Mutating an antibody Fv against a DUF1801 domain-containing protein

The target was a DUF1801 domain-containing protein from an Actinomycetes bacterium: MDDYLAKVDPAGASTVRAMFATITEAHPELRPVIAWNQPMLRREDDYVFGVSVQTRHILLAPWGGRALEAATPLLDGYKVNIKTVQVPLDWDVDRSILLAMVENRLAELDEDVA

The starting Fv, numbered sequentially along each chain: VH: EVQLVQSGAEVKKPGASVKVSCKASGYTSTDNIMYWVRQAPGQGLEWIGEINTVMFATNFNEKFKSRATLTVDTSTSTAYLELSSLRSEDTAVYYCARGPGPEYWGQGTLVTVSS VL: DIQMTQSPSSLSASVGDRVTITCKASQNIYRLVAWFQQKPGKAPKGLIRSASRLLSGVPSRFSGSGSGTDFTLTISSLQPEDFATYYCQQRYDTPYTFGQGTKVEIK

Predicted complex (target, then binder):
């Protein structure tokens, strides 16, 4: 984590730390890791959420099939790609957006396959 | 039903490249990762790497990183492994796999590298 | 790299026997181990993830346990279709290494 964040824009690094702190405060079972050369949150061996710090923005990357759609009502004014959302490097972290994505993915992982 | 169907067997000379395809059908998985594993004749399993369909990023076993390329064509639901600079020790059955665990495996593709 | 060492390399057992296969990691991998079954000429089949979670469609006679460095796959009552080679895999850190395999033969 520290090695990755040392190589990105300092505002982006601060924002990623704030995002992960916000999420892990609510969901302390999630473990921050670097995977695919990206900051990620895992629950056991499942990936829940990730970010990519770009030159001019941060990509939010919720995992699973439904987490991005679940957050859509909160994403007015954001650039939304197929699987990711762009936020500013100095984004004022929106807890409700992060938790909508993360909690939807966690619920998806907890579903039984009948 | 989820099925992973791989391309047919290949015979290659040392120094050549091979590209193995893995087509998913009936796929409705909530998992975003395609795994690649190989097995040399009479040997155990070896993890090659994996690609995610969220940001199309790859994790590699460092052993393969300089020679392997993983891609996904989402329009055809097909993943590809390309392995270059082939050597005789690359002779193996190559598997794609997906799902939790992973639980779904392709049938395997035999790649034979012989001089 | 994290080394995964399976024991035994092979075993012979009778139908109905309780079979135990162990896997030892070279470092703490918490519970991040998976188990696979492979029959000759076939692709591997996933059995267990996260040390003890059965995958869909896996018979309840299969179970997994352990944490840290020592892990166990148990078949409570061996059936003829369980004749196969079994592999563990750590999924804690790349490369996600496999054990060398345990061949189960039916007497």
């Amino acid at each position: 984590m520290d090695d990755y964040l040392a190589k990105v824009d300092p505002a982006g690094a601060s924002t990623v730390r704030a995002m992960f702190a916000t999420i892990t405060e609510a969901h302390p079972e999630l473990r921050p890791v670097i995977a695919w050369n990206q900051p990620m949150l895992r629950r056991e061996d499942d990936y829940v959420f990730g970010v990519s710090v770009q030159t001019r923005h941060i990509l939010l990357a919720p995992w699973g099939g439904r987490a991005l759609e679940a957050a859509t009502p909160l994403l007015d004014g954001y650039k939304v790609n197929i699987k990711t959302v762009q936020v500013p490097l100095d984004w004022d972290v929106d807890r409700s957006i992060l938790l909508a994505m993360v909690e939807n993915r966690l619920a998806e992982l907890d579903e039984d396959v009948a | 039903e989820v099925q992973l169907v791989q391309s047919g067997a290949e015979v290659k000379k040392p120094g050549a490249s091979v590209k193995v395809s893995c087509k998913a059908s009936g796929y409705t998985s909530t998992d975003n990762i395609m795994y690649w594993v190989r097995q040399a004749p009479g040997q155990g399993l070896e993890w090659i790497g994996e690609i995610n369909t969220v940001m199309f990023a790859t994790n590699f076993n460092e052993k393969f990183k300089s020679r392997a390329t993983l891609t996904v064509d989402t329009s055809t639901s097909t993943a590809y492994l390309e392995l270059s600079s082939l050597r005789s020790e690359d002779t193996a059955v190559y598997y794609c796999a997906r799902g939790p665990g992973p639980e779904y495996w392709g049938q395997g593709t035999l790649v034979t590298v012989s001089s | 790299d994290i080394q995964m060492t399976q024991s035994p390399s092979s075993l012979s057992a009778s139908v109905g026997d309780r079979v135990t296969i162990t896997c030892k990691a070279s470092q703490n991998i918490y519970r991040l181990v998976a188990w696979f079954q492979q029959k000759p000429g076939k692709a591997p089949k996933g059995l267990i993830r996260s040390a003890s979670r059965l995958l869909s469609g896996v018979p309840s006679r299969f179970s997994g346990s352990g944490s840290g460095t020592d892990f166990t796959l148990t078949i409570s009552s061996l059936q003829p279709e369980d004749f196969a080679t079994y592999y563990c895999q750590q999924r804690y850190d790349t490369p996600y290494t496999f054990g060398q395999g345990t061949k189960v033969e039916i007497k």

Every structure and binding effect here was computed, and none was measured.

Engineered into the starting design, R to N at position 91 of VL was predicted to tighten binding. This CDR-L3 arginine had formed a salt bridge with target D45 and a backbone hydrogen bond to target R42. Asparagine kept only the hydrogen bond, so the contacts alone did not explain the gain. Perhaps removing a positive charge near R42 helped. This mutant became the baseline.

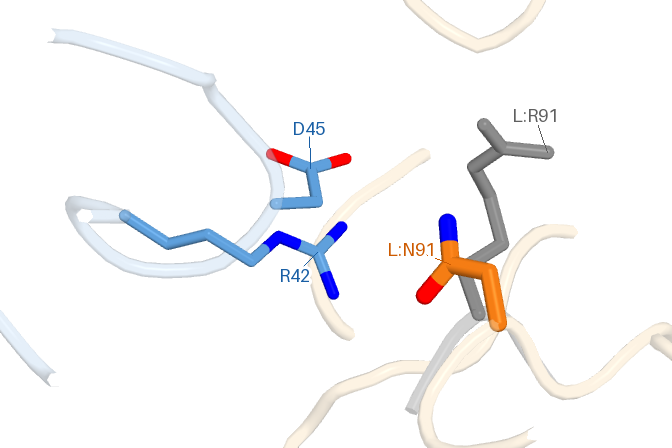
VL R to N at position 91 beside target R42 and D45, with the old side chain gray, the new one orange and the target blue. Only one of the repeated predictions is pictured each time, with dashes for its possible hydrogen bonds; the discussion ignores those that don't recur across predictions.

Two changes were made to VH: S to Q at position 29 and N to M at position 52. The predicted outcome was a steep decline. Serine had grazed target G64 and G65, while glutamine found no steady partner. Methionine still lay against target W36 and W63, but VH N32 and V54 lost W63, and N32 lost its bond to G64. Either mutation might have unsettled the loops, and the baseline stayed.

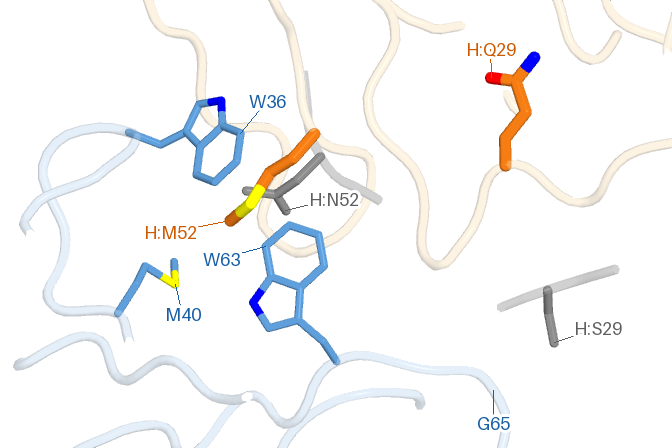
VH S to Q at position 29 and N to M at position 52, with target W36, M40, W63 and G65.

As far as predicted binding went, M to F at position 55 with T to S at position 58, both in VH, was beneficial. Methionine had touched target Q38, S52 and A61. Phenylalanine spread over G50, V51, S52, A61 and W63, suggesting that a flat ring suited this largely nonpolar strand surface. Position 58 still only brushed W36. VH N32 traded its bond to target G64 for one to K83, which VH T53 also engaged, and VH I33 left W63. Neither mutation was tested alone, and both entered the baseline.

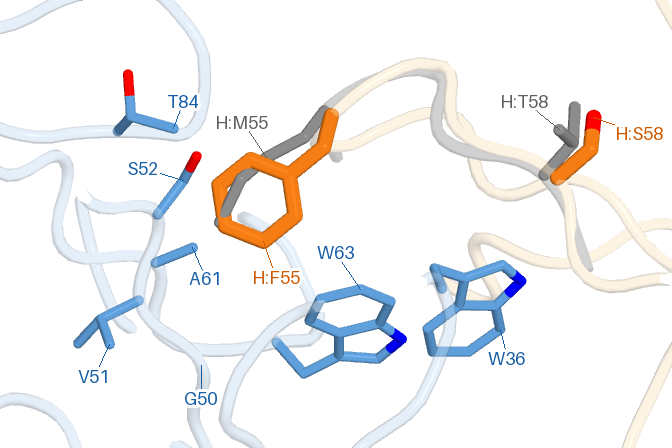
VH M to F at position 55 and T to S at position 58, with target W36, G50, V51, S52, A61, W63 and T84.

Versus that baseline, the VH mutant with N to W at position 32 and E to Y at position 50 was predicted to be much the weaker binder. N32 had touched target W63 and bonded to K83, and E50 had rested against W36. The mutant could not be placed reliably on the target. Crowding by the larger rings was a plausible cause, and the pair was dropped.

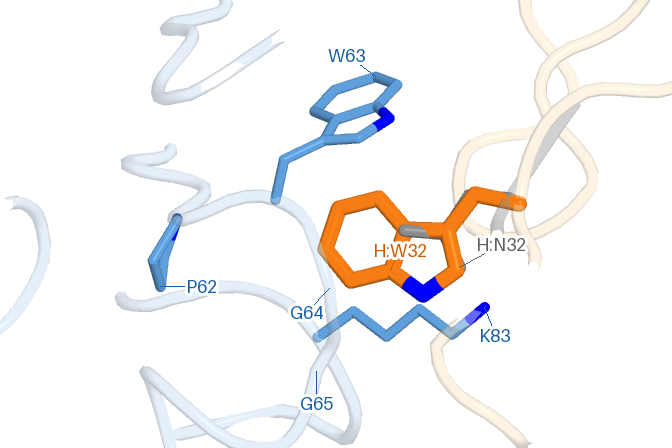
VH N to W at position 32, overlaid on the earlier pose, with target P62, W63, G64, G65 and K83.

Introduced together into VH, S to P at position 29 and A to L at position 57 tightened predicted binding. Neither serine nor proline held a steady contact, though proline might have stiffened CDR-H1. Alanine had touched only target W36, whereas the longer leucine also reached Q38, probably burying more surface. The credit could not be divided, and both were carried forward.

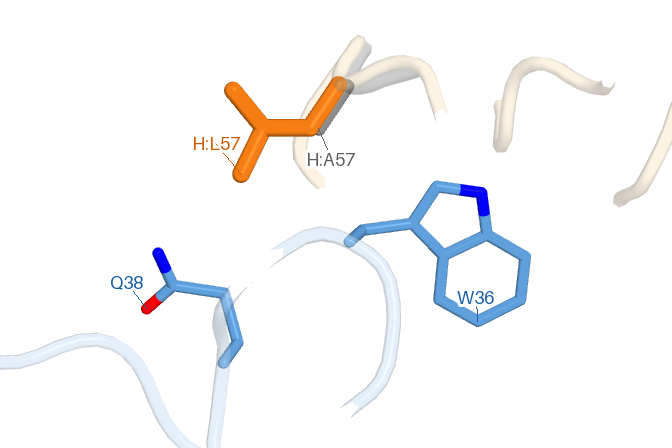
VH A to L at position 57, with target W36 and Q38.

One change was made to VL: R to E at position 49. The computed result was a sharp fall in binding. This framework arginine had formed salt bridges with target D45 and D46, and with glutamate no dependable complex emerged. Most likely, attraction to that acidic patch had turned into repulsion. Arginine stayed.

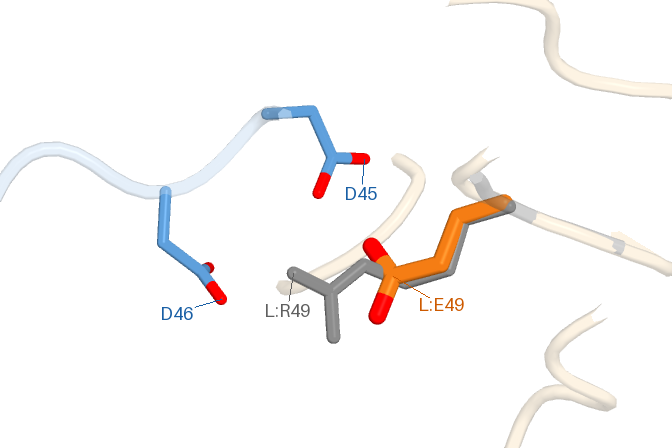
VL R to E at position 49, overlaid on the earlier pose, with target D45 and D46.

For modelled binding, F to W at position 55 of VH was detrimental. Tryptophan kept phenylalanine's contacts, by then target Q38, V51, S52, L59, A61 and W63, and added T84. However, VH N32 lost its hydrogen bond to target K83. The larger ring may have nudged the neighboring loops, so phenylalanine remained.

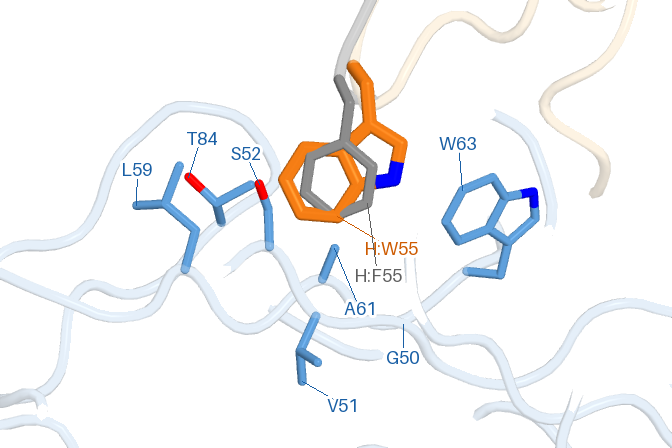
VH F to W at position 55, with target G50, V51, S52, L59, A61, W63 and T84.

Against the baseline, the mutant with N to F at position 52 of VH and S to Q at position 50 of VL was expected to bind far more weakly. Phenylalanine added target M40 to W36 and W63, and glutamine bonded to D45 and D46 where serine had bonded to E44 and D45. Despite further new contacts, VH N32 lost target W63 and VH T53 lost K83. As with methionine earlier, bulk at VH 52 may have displaced N32, though neither case isolated it. The pair was discarded.

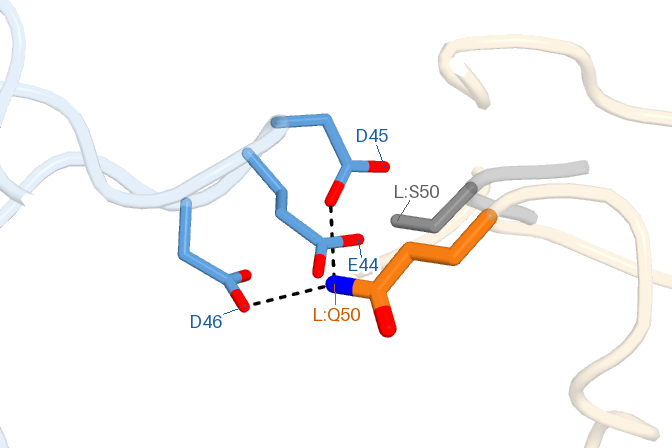
VL S to Q at position 50, with target E44, D45 and D46.

Built into VH, I to M at position 33 and E to F at position 50 greatly loosened predicted binding. Isoleucine had lain against target W36 and Y47, but methionine only skimmed Y47. Phenylalanine failed to keep glutamate's contact with W36. VH T30 also lost target E108, and VH T53 lost K83. Poorer packing around W36 seemed a likely cause, and neither mutation was kept.

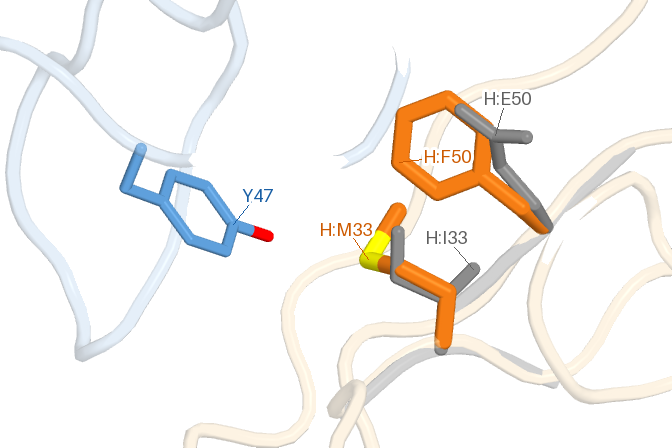
VH I to M at position 33 and E to F at position 50 near target Y47, with the old binder overlaid on the new pose.

Each chain then received a change: N to T at position 32 of VH and R to P at position 31 of VL. The predicted outcome was a decline. In the baseline, N32 touched target W63 and bonded to K83 and the G64 backbone, whereas threonine bonded only to W63. Proline gave up arginine's faint contact with target E44, although VL R53 gained a salt bridge there. The VH T30 and T53 contacts with target E108 and K83 went too. Threonine may have lacked asparagine's reach, and the baseline held.

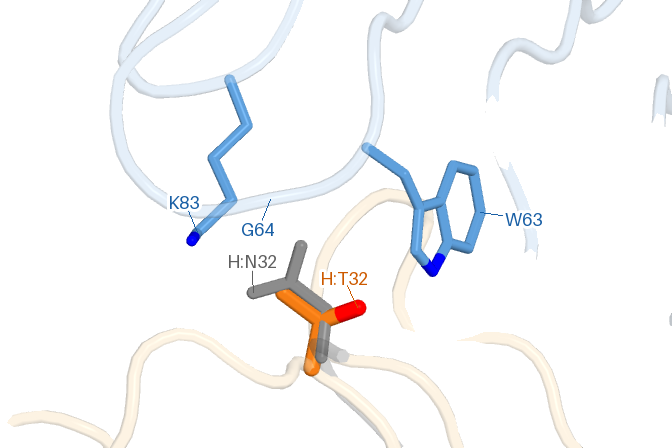
VH N to T at position 32, with target W63, G64 and K83.

In terms of predicted binding, N to Y at position 32 of VH with R to N at position 31 of VL was unfavorable. Tyrosine made no lasting contact, and VH D31 took up target W63 and G64 instead. The new VL asparagine bonded to target E44, but VH T30 and T53 again lost their partners. A compact amide apparently fitted VH 32 better than threonine or a ring, though every replacement had come with a second mutation. This mutant was set aside.

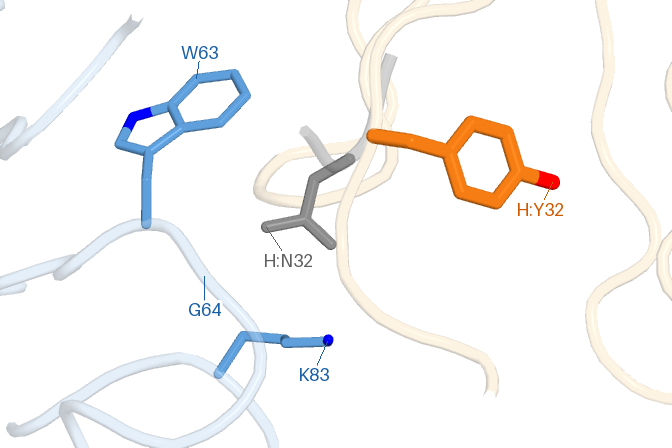
VH N to Y at position 32, with target W63, G64 and K83.

Compared with the baseline, the VL mutant with Y to D at position 96 was predicted to be about as good a binder. Tyrosine had only grazed target R42 and Y47, and aspartate engaged nothing steadily. The position seemed to contribute little, and tyrosine stayed.

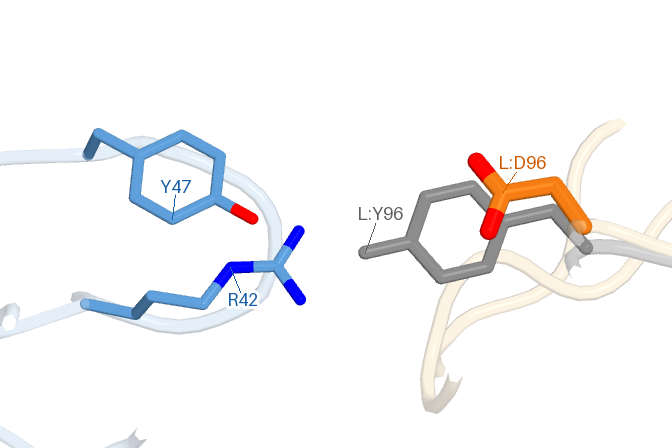
VL Y to D at position 96, with target R42 and Y47.

Engineered into VH, I to V at position 33 roughly preserved predicted binding. The shorter valine kept target W36 but lost Y47, and VH T53 lost its bonds to K83. Those contacts thus appeared dispensable, so losing the T53 bonds probably did not by itself explain the earlier declines. With no gain, isoleucine was retained.

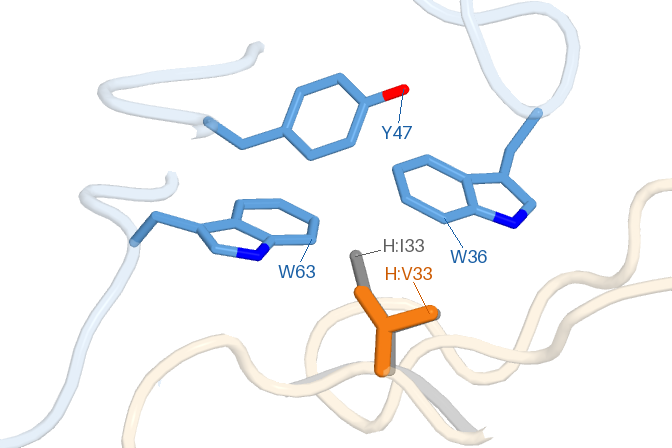
VH I to V at position 33, with target W36, Y47 and W63.

Two changes were made: E to L at position 50 of VH and N to D at position 91 of VL. Computed binding fell heavily. E50 had contacted target W36 and N91 had bonded to R42, but the mutant had no trustworthy placement. Leucine may have removed a needed polar group, or aspartate may have been repelled by target D45. Neither was adopted.

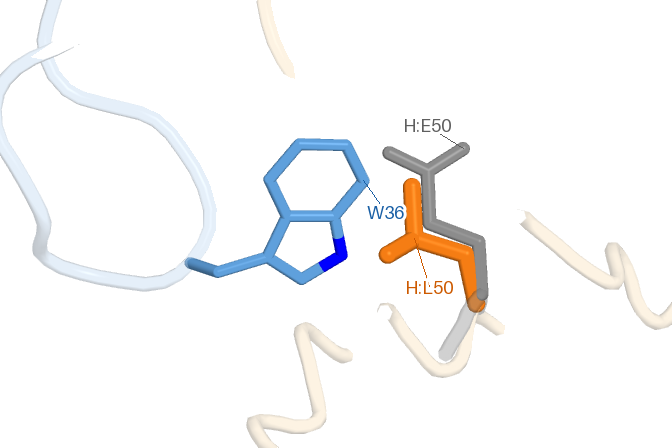
VH E to L at position 50, overlaid on the earlier pose, with target W36.

As far as modelled binding went, S to I at position 58 with N to E at position 59, both in VH, was detrimental. Isoleucine, like serine, only brushed target W36. Glutamate kept asparagine's contact with W36 and added a bond to its backbone, while VH P29 gained a backbone bond to target G65. VH F55, however, lost W63, which may have outweighed these gains. The baseline was unchanged.

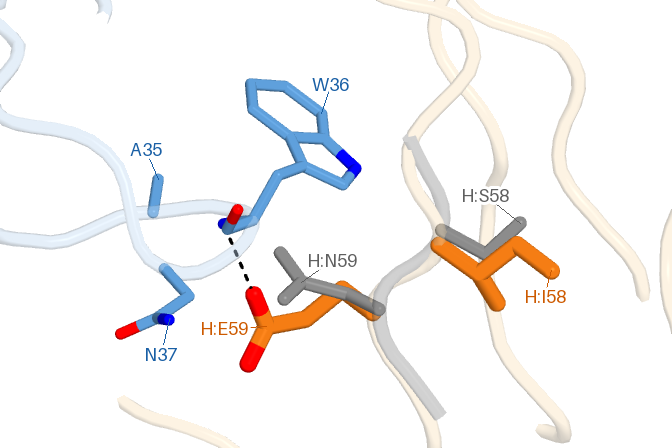
VH S to I at position 58 and N to E at position 59, with target A35, W36 and N37.

Versus the baseline, the mutant with F to V at position 55 of VH and R to V at position 53 of VL was predicted to be far weaker. No convincing pose was found. Valine was presumably too small to cover phenylalanine's patch, and in VL it could not replace arginine's salt bridge with target D46. Either loss could have been responsible, and both mutations were dropped.

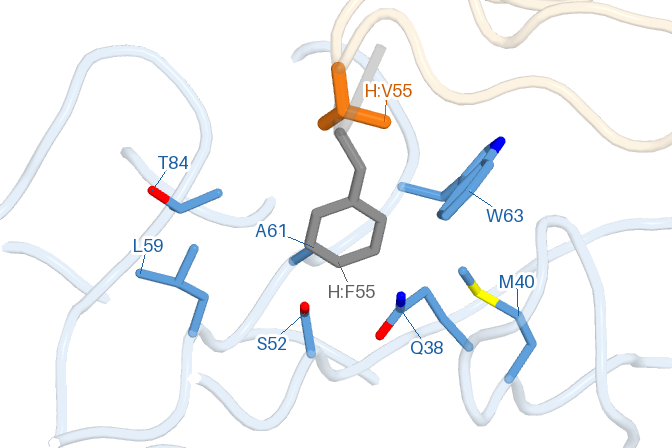
VH F to V at position 55, overlaid on the earlier pose, with target Q38, M40, S52, L59, A61, W63 and T84.

Added to the baseline, F to I at position 55 of VH and Y to K at position 92 of VL severely loosened predicted binding. Isoleucine gave up the ring's broad contact and merely skimmed target W36, Q38 and M40. Tyrosine had rested against target R31, whereas lysine only brushed R42, an unpromising partner of like charge. VH N32 and T53 both lost target K83. Either lost ring could have mattered, and the baseline stood.

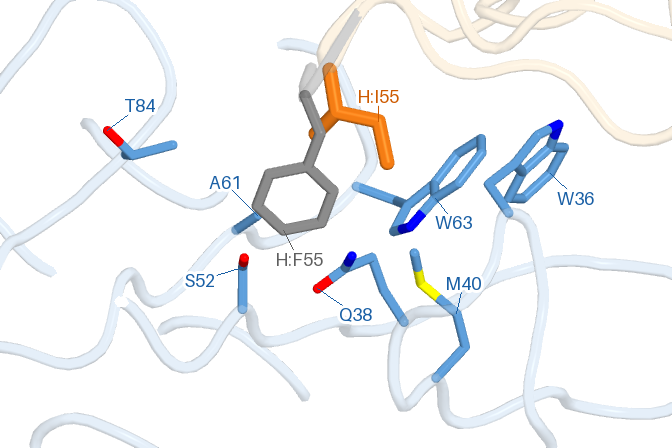
VH F to I at position 55, with target W36, Q38, M40, S52, A61, W63 and T84.

The best design therefore carried P29, F55, L57 and S58 in VH and N91 in VL. It had a confidently modelled interface and was predicted to bind far better than the start: VH: EVQLVQSGAEVKKPGASVKVSCKASGYTPTDNIMYWVRQAPGQGLEWIGEINTVFFLSNFNEKFKSRATLTVDTSTSTAYLELSSLRSEDTAVYYCARGPGPEYWGQGTLVTVSS VL: DIQMTQSPSSLSASVGDRVTITCKASQNIYRLVAWFQQKPGKAPKGLIRSASRLLSGVPSRFSGSGSGTDFTLTISSLQPEDFATYYCQQNYDTPYTFGQGTKVEIK

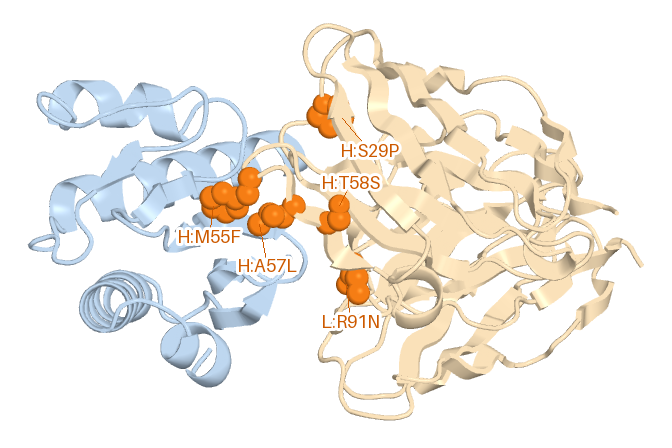
The final complex, with the target pale blue, the binder pale orange and side chains that differ from the start as orange spheres.

Overall, the predictions favored close packing around target W36 and W63 and the neighboring strands. At VH 55, designs with phenylalanine beat those with methionine, tryptophan or branched side chains. Around W36 they favored leucine at VH 57, isoleucine or valine at VH 33, and the original E50, N52 and N59. Asparagine at VH 32 suited the target's W63, G64 and K83.

On the VL side, the predictions favored arginines at 49 and 53 facing target D45 and D46, neutral asparagine at 91 beside R42, and tyrosine at 92, while 96 tolerated change. They argued against negative charge at VL 49, bulky replacements at VH 32 and 52, and hydrophobic ones at VH 50, although the VH evidence came from paired mutations. Extra contacts alone were no guarantee of better predicted binding.